Designing a nanobody against the bacterial enzyme RlpA

The target was RlpA, an endolytic transglycosylase that cuts the peptidoglycan of bacterial cell walls. The site was a patch of helix, strand and loop that offered both hydrophobic side chains and exposed backbone. Every structure and outcome described here was computed, and none was measured in an assay.

The target sequence was: MRLILLTLLSLTLTACSTFGPGSSDEGLASYYGSRHHGKKTASGEPFNQYALTAAHRTLPFGSKVRVTNLRNNKSVVVRINDRGPHVRKRIIDLSFQAAKDLDMLHDGVAPVRLQPLN

The starting nanobody was: EVQLVESGGGLVEAGGSLRLSCVASGLTSDDYSMAWFRQVPGQEREFVSHIIWGHGYTYYADSVKGRFTISRDNAKNAMYLQMNELKPDDTAVYYCAAVVGLGKKFSDPENYDFWGQGTQVTVSS

Predicted starting complex, target first:
């Protein structure tokens, strides 16, 4: 009886660990270089590296998304105004300011979770 | 061609200060990182600090945070490392490094394509 309780606790911890990477909501984030600043995005809006914006493959332009850096649990809310990235496992490209607020500039890329708002 | 030339190393007593300089030539884009690494013989290079040139974003290793300040001078194409409150453990050869392109792990020496010759810093007790 006591051994069965320990195995059930182990199974519940294992079940929690299957929740995670590989979902459409989780993947790698990167960020734009400064050379993109002022260039037209796919929405027609000029890219502003200091605004809280991002590129996503499919989310509607104007969508608000909470981006959580899974390494440090910092979050930022960005508005989708561009399309991409088109590299496997990369699900979002952030403005410089958004990447700075997530403390990921020195890492280059970060594992993130996306939570659309509304 | 990219060339990096360090200067400003030397011998200093513990608690003292030094300022290192790195003059760069051949870097024409703003999308690059310059960094300081240091190395004690027989050990791997240790990250000290980096600056993203176009934006001026700076980052420091925990071991130097609060004591060292990285800065840039665009007009001189120079990067500086102000080292205050120096300790014997800061003794090393200090290297200037650079890489073109962002989105890399800038604390990893394997991501840097261009290196200076190094300048010796020795902190006596």
């Amino acid at each position: 009886m006591r051994l069965i309780l320990l195995t059930l606790l182990s199974l519940t911890l294992t079940a929690c660990s299957t929740f995670g990477p590989g979902s459409s909501d989780e993947g790698l984030a990167s960020y734009y270089g400064s050379r993109h600043h002022g260039k037209k995005t796919a929405s027609g809006e000029p890219f502003n590296q200091y605004a809280l914006t991002a590129a996503h493959r499919t989310l509607p332009f104007g969508s608000k998304v909470r981006v959580t850096n899974l390494r440090n649990n910092k979050s930022v809310v960005v508005r989708i105004n561009d399309r991409g990235p088109h590299v496997r496992k990369r699900i979002i490209d952030l403005s410089f300011q958004a990447a700075k607020d997530l403390d990921m500039l020195h890492d280059g890329v970060a594992p993130v979770r996306l939570q659309p708002l509304n | 061609e990219v060339q990096l030339v360090e200067s400003g190393g030397g011998l200093v007593e513990a608690g003292g200060s030094l300022r290192l300089s790195c003059v760069a030539s051949g870097l024409t884009s703003d999308d690059y990182s310059m960094a300081w690494f240091r190395q004690v013989p027989g050990q791997e290079r240790e990250f000290v600090s980096h600056i993203i040139w176009g934006h001026g974003y700076t980052y420091y290793a925990d071991s130097v945070k609060g004591r060292f300040t990285i800065s840039r001078d665009n007009a001189k194409n120079a990067m500086y490392l102000q080292m205050n409150e120096l300790k014997p453990d800061d003794t090393a050869v200090y290297y200037c490094a650079a890489v073109v392109g962002l989105g890399k792990k800038f604390s990893d020496p394997e991501n840097y394509d261009f290196w200076g010759q190094g300048t010796q810093v020795t902190v006596s007790s």

Residues are numbered sequentially along each chain, not by an antibody scheme. In the starting model, the binder's CDR1 loop met target Gly33, Ser34 and Arg35. CDR2 lay against target Phe96, Leu105 and His106, while CDR3 reached target Tyr31 and the backbone of His106. Each step mutated the current lead, initially this starting design, and was compared with it.

Step 1 put asparagine in place of binder Asp30, which grazed target Ser34, and aspartate in place of binder Tyr59, which lay against target His106 and hydrogen-bonded to it. In terms of predicted binding, the pair was a step backward. Asn30 still grazed Ser34, but Asp59 hardly reached His106. Losing the ring was a plausible cause, although the two mutations were not separated.

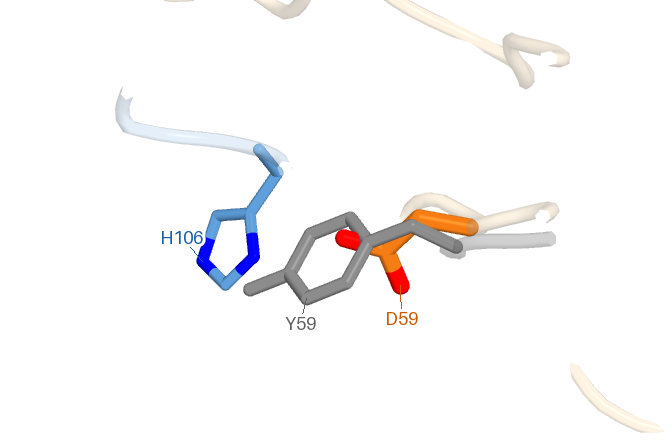
Aspartate in place of binder Tyr59 near target His106, with the old side chain gray, the new one orange and target residues blue. Here and below, any dashes link polar atoms that lie close in one sampled model; the text counts only contacts that most of the models share.

Step 2 put serine in place of binder Lys104, a CDR3 residue that only brushed the target from Leu105 to Gly108. After this mutation, the binder was expected to bind far more loosely. The variant could not be placed reliably on the target, a loss that such light contacts did not explain.

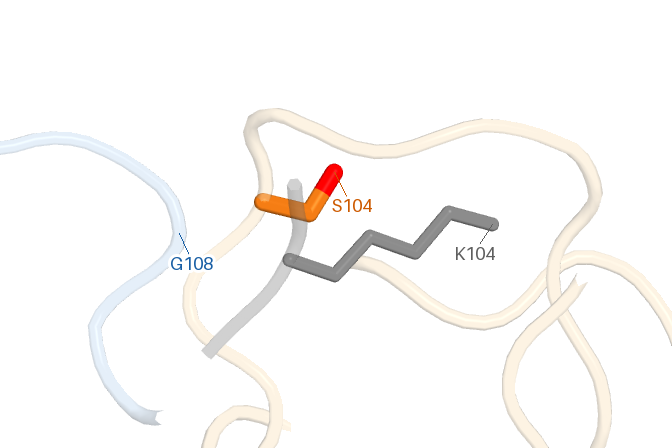
Serine in place of binder Lys104, with target Gly108.

Step 3 changed CDR2, with valine in place of Ile52, which lightly touched target Tyr31, Phe96 and Leu105, and asparagine in place of Tyr57, which rested on target Leu105. In this variant, the modelled bond with the target was much weaker, and no dependable binding position emerged. Both mutations removed hydrophobic surface, so either could have been responsible.

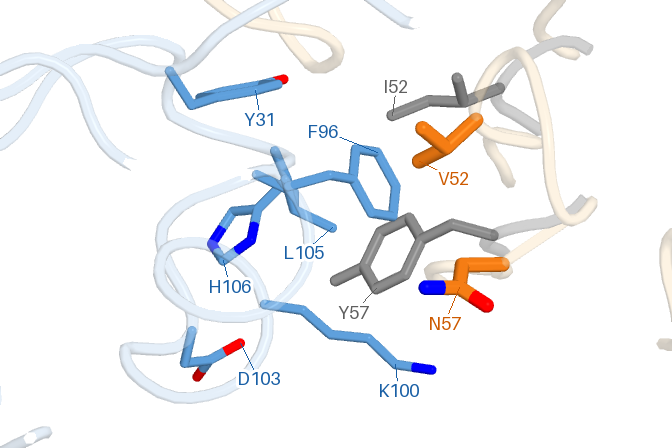
Asparagine and valine in place of binder Tyr57 and Ile52, overlaid on the earlier design's pose near target Tyr31, Phe96 and Leu105.

Step 4 put asparagine in place of binder His50, a CDR2 residue at the edge of target His106. With the current lead as the baseline, this lowered predicted affinity. Asn50 kept no consistent contact with the target, perhaps because it was too short.

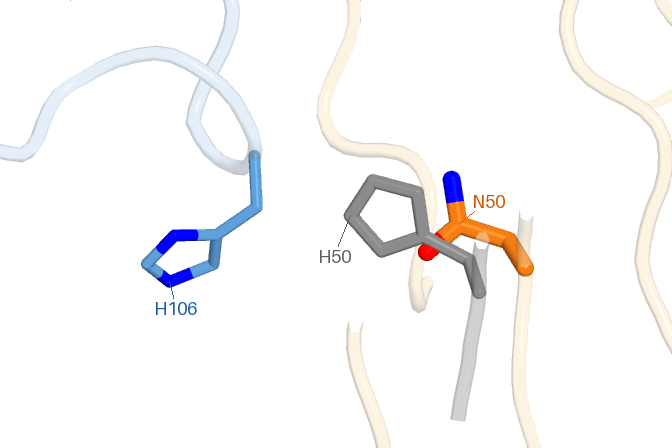
Asparagine in place of binder His50, with target His106.

Step 5 put asparagine in place of binder Gly103 in CDR3, which skimmed target Tyr31, Gly108 and Val109. Computed affinity turned out higher, and the variant became the current lead. Asn103 settled against target Ser30 and Tyr31 and hydrogen-bonded to the Tyr31 backbone, although binder Asp31 stopped packing against target Ser34. An amide can pair with an exposed strand backbone, which may account for the gain.

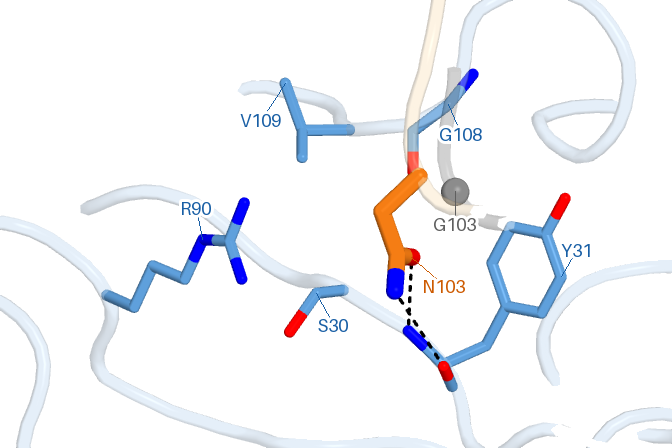
Asparagine in place of binder Gly103, with target Ser30, Tyr31, Arg90, Gly108 and Val109.

Step 6 put phenylalanine in place of binder His55 in CDR2 and isoleucine in place of binder Leu102 in CDR3. His55 had touched target Ser34 and Phe96 and hydrogen-bonded to Gln49, while Leu102 had leaned on target Tyr31. The pair was a predicted improvement, and both mutations were carried forward. Phe55 spread across target Gly33, Ser34, Gln49 and Phe96. Ile102 met target Tyr31 and Gly33, and its backbone hydrogen-bonded to Tyr31. Binder Asn103 lost its packing, and binder Lys105 traded a salt bridge with target Asp107 for a backbone hydrogen bond. This step alone could not assign credit to either mutation.

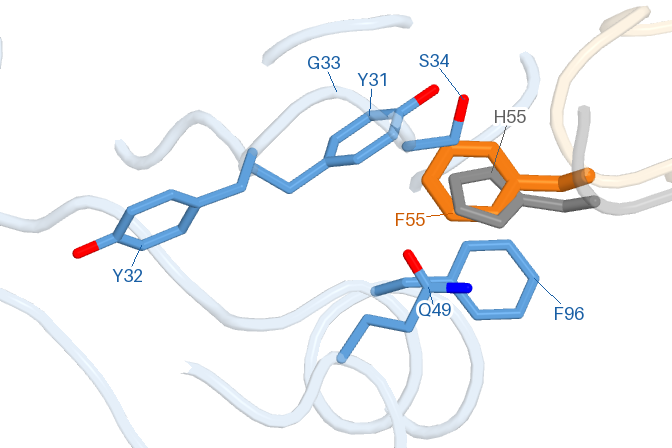
Phenylalanine in place of binder His55, with target Tyr31 to Ser34, Gln49 and Phe96.

Step 7 put lysine in place of binder Tyr59, whose ring lay against target His106. The binder was then expected to bind more loosely. Lys59 still touched His106 and binder His50 gained a hydrogen bond to it, but binder Asp31 lost one to target Ser34. A flexible chain was probably a poorer partner for histidine than a flat ring.

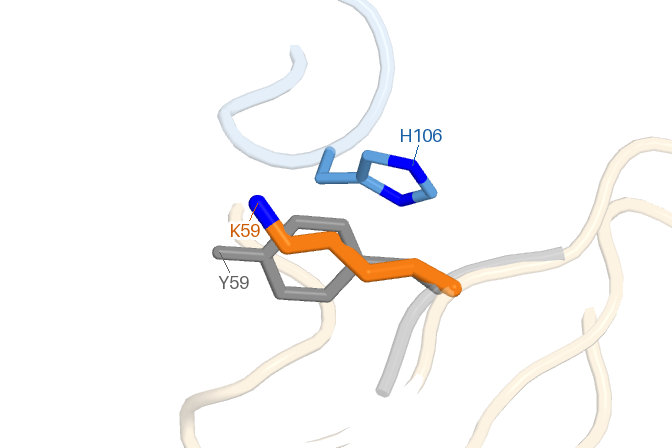
Lysine in place of binder Tyr59, with target His106.

Step 8 tried isoleucine in place of the same Tyr59, beside target His106. The modelled bond with the target was weaker than in the current lead. Ile59 reached His106, but binder His50 no longer packed there, and hydrogen bonds from binder Asp31 and Lys104 to target Ser34 and Gly108, respectively, disappeared. Hydrophobic bulk alone apparently could not replace tyrosine.

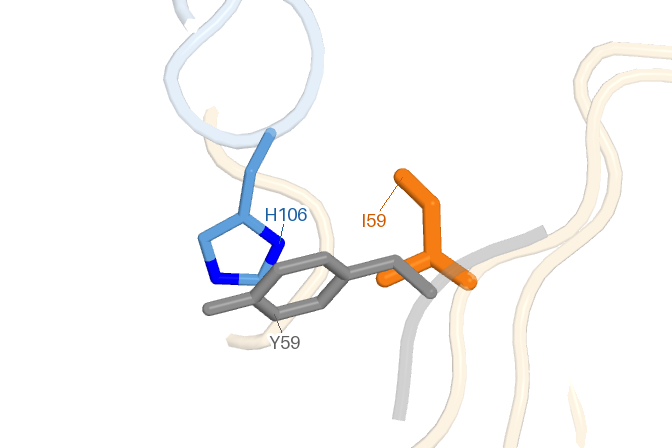
Isoleucine in place of binder Tyr59, with target His106.

Step 9 restored glycine in place of binder Asn103, which hydrogen-bonded to the backbone of target Tyr31. This kept predicted affinity near baseline, and the current lead retained asparagine. Gly103 only skimmed the target, and binder Ile102 lost its hydrogen bond to Tyr31, while binder Phe55 gained contact with that residue. Asparagine's earlier advantage therefore seemed to depend on the surrounding residues.

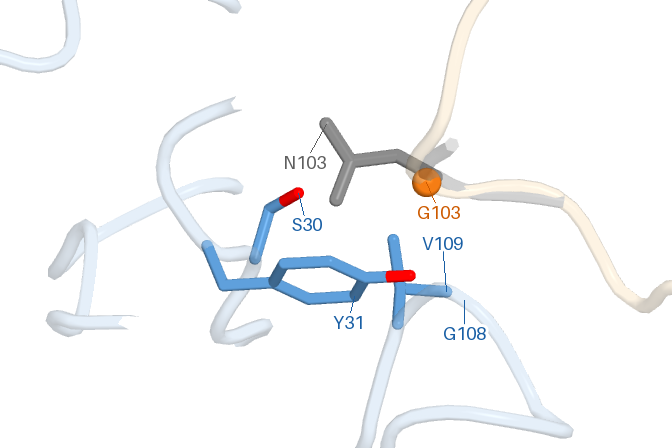
Glycine in place of binder Asn103, with target Ser30, Tyr31, Gly108 and Val109.

Step 10 put aspartate in place of binder Tyr57, which rested on target Leu105. Computed affinity turned out far lower. Yet Asp57 touched target Phe96 and Leu105 and formed a salt bridge with target Lys100. The ion pair probably could not repay the loss of a ring and the cost of placing a charge against hydrophobic residues.

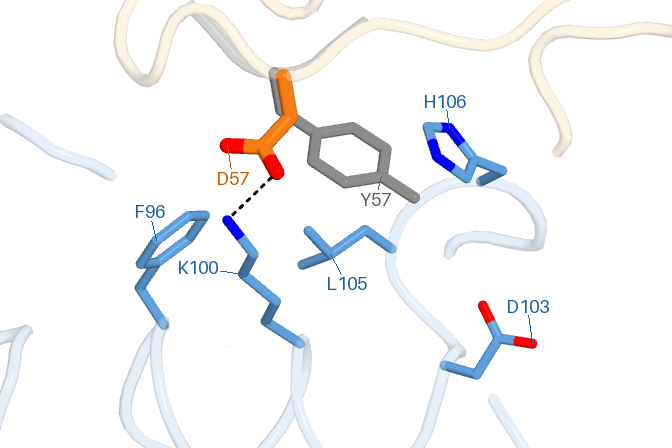
Aspartate in place of binder Tyr57, with target Phe96, Lys100, Asp103, Leu105 and His106.

Step 11 put leucine in place of binder Phe55, which covered target Gly33, Ser34, Gln49 and Phe96. In terms of predicted binding, this was a large step backward. Leu55 held only Ser34 and Phe96, and binder Ile102 lost its hydrogen bond to target Tyr31. A branched chain seemed unable to span the surface that the ring had covered.

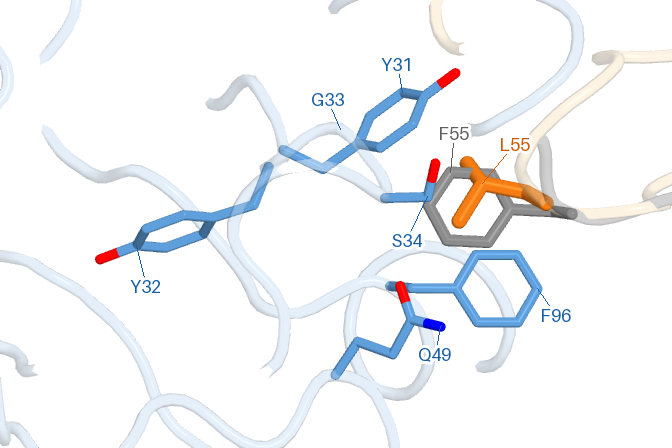
Leucine in place of binder Phe55, with target Tyr31 to Ser34, Gln49 and Phe96.

Step 12 put phenylalanine in place of binder Asp31 in CDR1, which touched target Gly33 and hydrogen-bonded to Ser34, including its backbone. The variant was expected to bind more loosely. Phe31 found no lasting contact with the target. This end of the helix likely needed a small hydrogen-bond acceptor, a role that phenylalanine's side chain cannot fill.

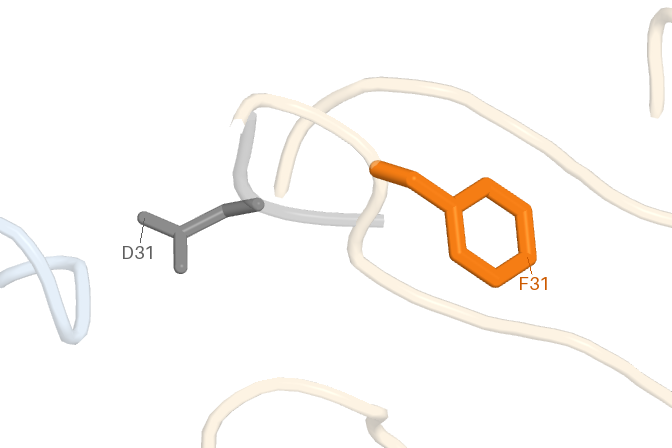
Phenylalanine in place of binder Asp31, with the old binder overlaid on the new pose and no target residue near enough to draw.

Step 13 put proline in place of binder Tyr57, the partner of target Leu105. The modelled bond with the target was much weaker, and the variant had no reliable placement. Proline removed the aromatic surface and may also have distorted the CDR2 backbone.

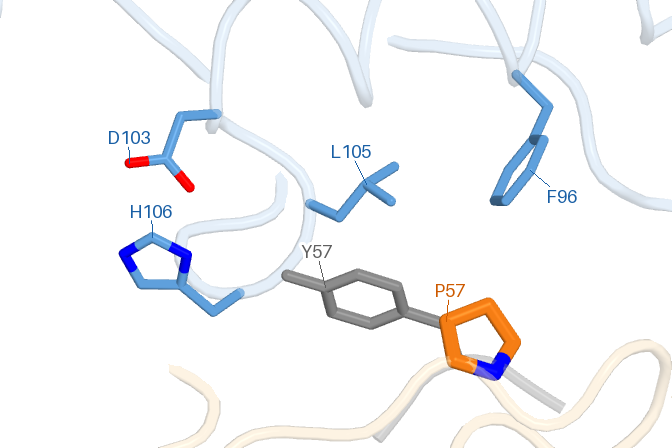
Proline in place of binder Tyr57, overlaid on the earlier design's pose near target Phe96, Asp103, Leu105 and His106.

Step 14 put asparagine in place of binder Phe55, which spanned target Gly33, Ser34, Gln49 and Phe96, and phenylalanine in place of binder Ile102, which met target Tyr31 and Gly33. Together they sharply lowered predicted affinity. Asn55 kept only Phe96, and Phe102 only Gly33. New contacts from binder Asp31 and Tyr57 evidently did not compensate, and neither mutation could be blamed alone.

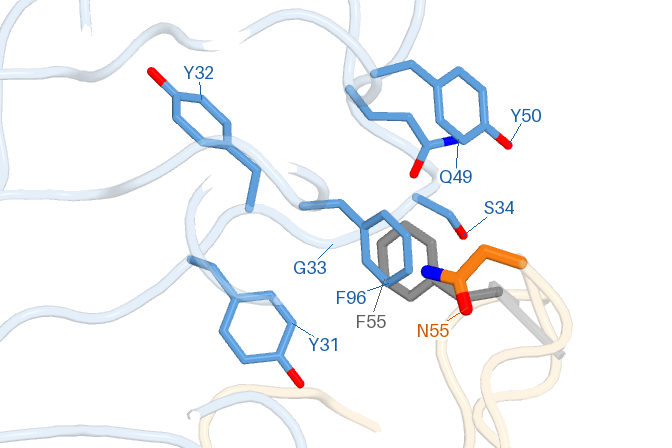
Asparagine in place of binder Phe55, with target Tyr31 to Ser34, Gln49, Tyr50 and Phe96.

Step 15 put isoleucine in place of binder Phe55, on that same patch from target Gly33 across to Phe96. Computed affinity turned out lower. Ile55 touched only Phe96, which again suggested a need for a broad ring. The contacts did not explain why isoleucine cost less than leucine had.

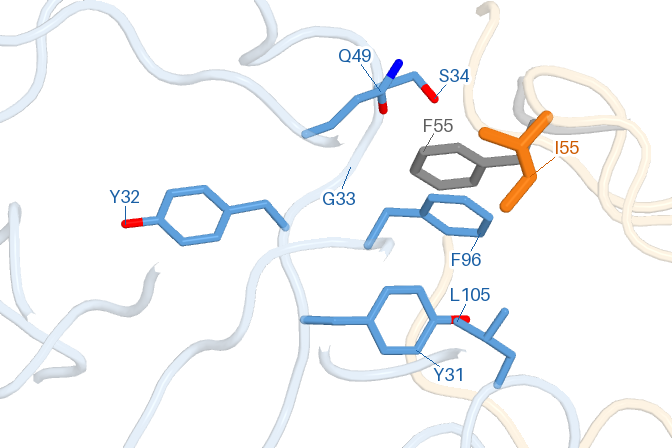
Isoleucine in place of binder Phe55, with target Tyr31 to Ser34, Gln49, Phe96 and Leu105.

Step 16 put alanine in place of binder Ile102, which lay against target Tyr31 and Gly33 and made a backbone hydrogen bond to Tyr31. This was a setback for predicted binding. Ala102 still touched Tyr31, but both it and binder Asn103 lacked their former hydrogen bonds to that residue. A methyl group probably covered too little of the tyrosine.

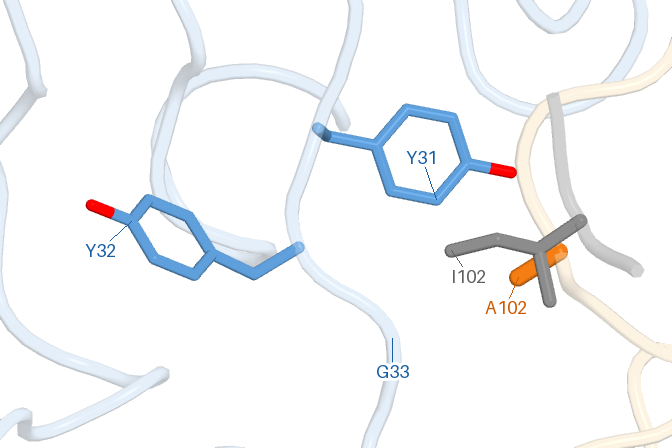
Alanine in place of binder Ile102, with target Tyr31, Tyr32 and Gly33.

Step 17 restored leucine in place of binder Ile102, again at target Tyr31 and Gly33. The binder was expected to bind more tightly, and it became the current lead. Leu102 touched only Tyr31 and made no backbone hydrogen bond, but binder Phe55 now reached Tyr31 too. Leucine's shape may have let the two side chains share that residue. The variant differed from the step 5 design only by Phe55, so the gain in step 6 could now be credited to phenylalanine.

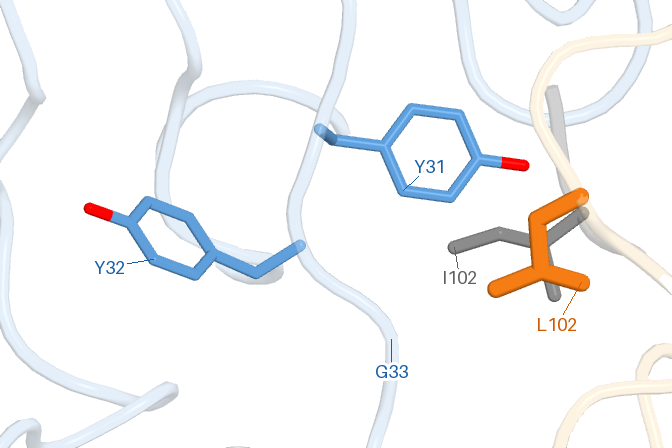
Leucine in place of binder Ile102, with target Tyr31, Tyr32 and Gly33.

Step 18 put isoleucine in place of binder Lys104, whose backbone hydrogen-bonded to that of target Gly108. The modelled bond with the target was weaker than in the current lead. Ile104 kept that hydrogen bond, but neighboring binder Lys105 lost its own to target Asp107, and binder Ile52 lost contact with target Leu105. Since serine had also fared poorly here, lysine may have helped to position CDR3.

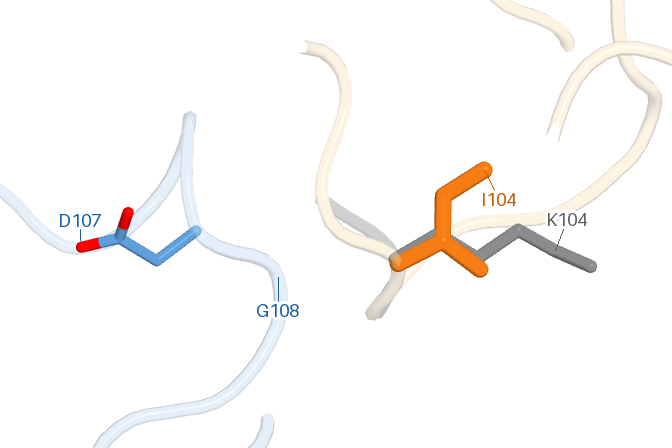
Isoleucine in place of binder Lys104, with target Asp107 and Gly108.

The best design was the one from step 17, with phenylalanine in place of His55 and asparagine in place of Gly103. It was predicted to bind far better than the starting nanobody, through a confidently modelled interface.

Its sequence was: EVQLVESGGGLVEAGGSLRLSCVASGLTSDDYSMAWFRQVPGQEREFVSHIIWGFGYTYYADSVKGRFTISRDNAKNAMYLQMNELKPDDTAVYYCAAVVGLNKKFSDPENYDFWGQGTQVTVSS

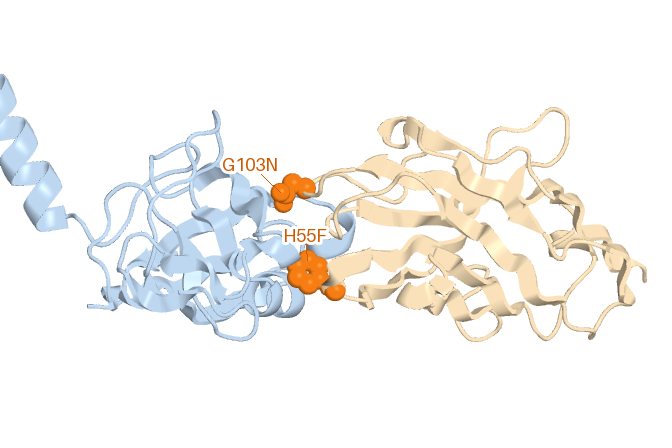
The final complex, with the target pale blue, the binder pale orange and the side chains that differ from the start as orange spheres.

For this target, the predictions favored aromatic side chains in CDR2: phenylalanine at binder position 55 across target Tyr31, Gly33, Ser34, Gln49 and Phe96, tyrosine at 57 on target Leu105, and tyrosine at 59, together with His50, against target His106. In CDR1, they favored aspartate at 31, which hydrogen-bonded to target Ser34 and formed a salt bridge with Arg35. In CDR3, they favored leucine at 102 against target Tyr31, lysine at 104 and, less firmly, asparagine at 103. The backbone of binder residues 104 to 106 completed the interface by pairing with that of target Gly108, Asp107 and His106.

The predictions argued against exchanging the CDR2 rings for aliphatic, small polar or charged side chains, even where a salt bridge was gained. They also disfavored phenylalanine at binder position 31, alanine at 102, and serine or isoleucine at 104, a position that mattered more than its light contacts in the starting model had suggested.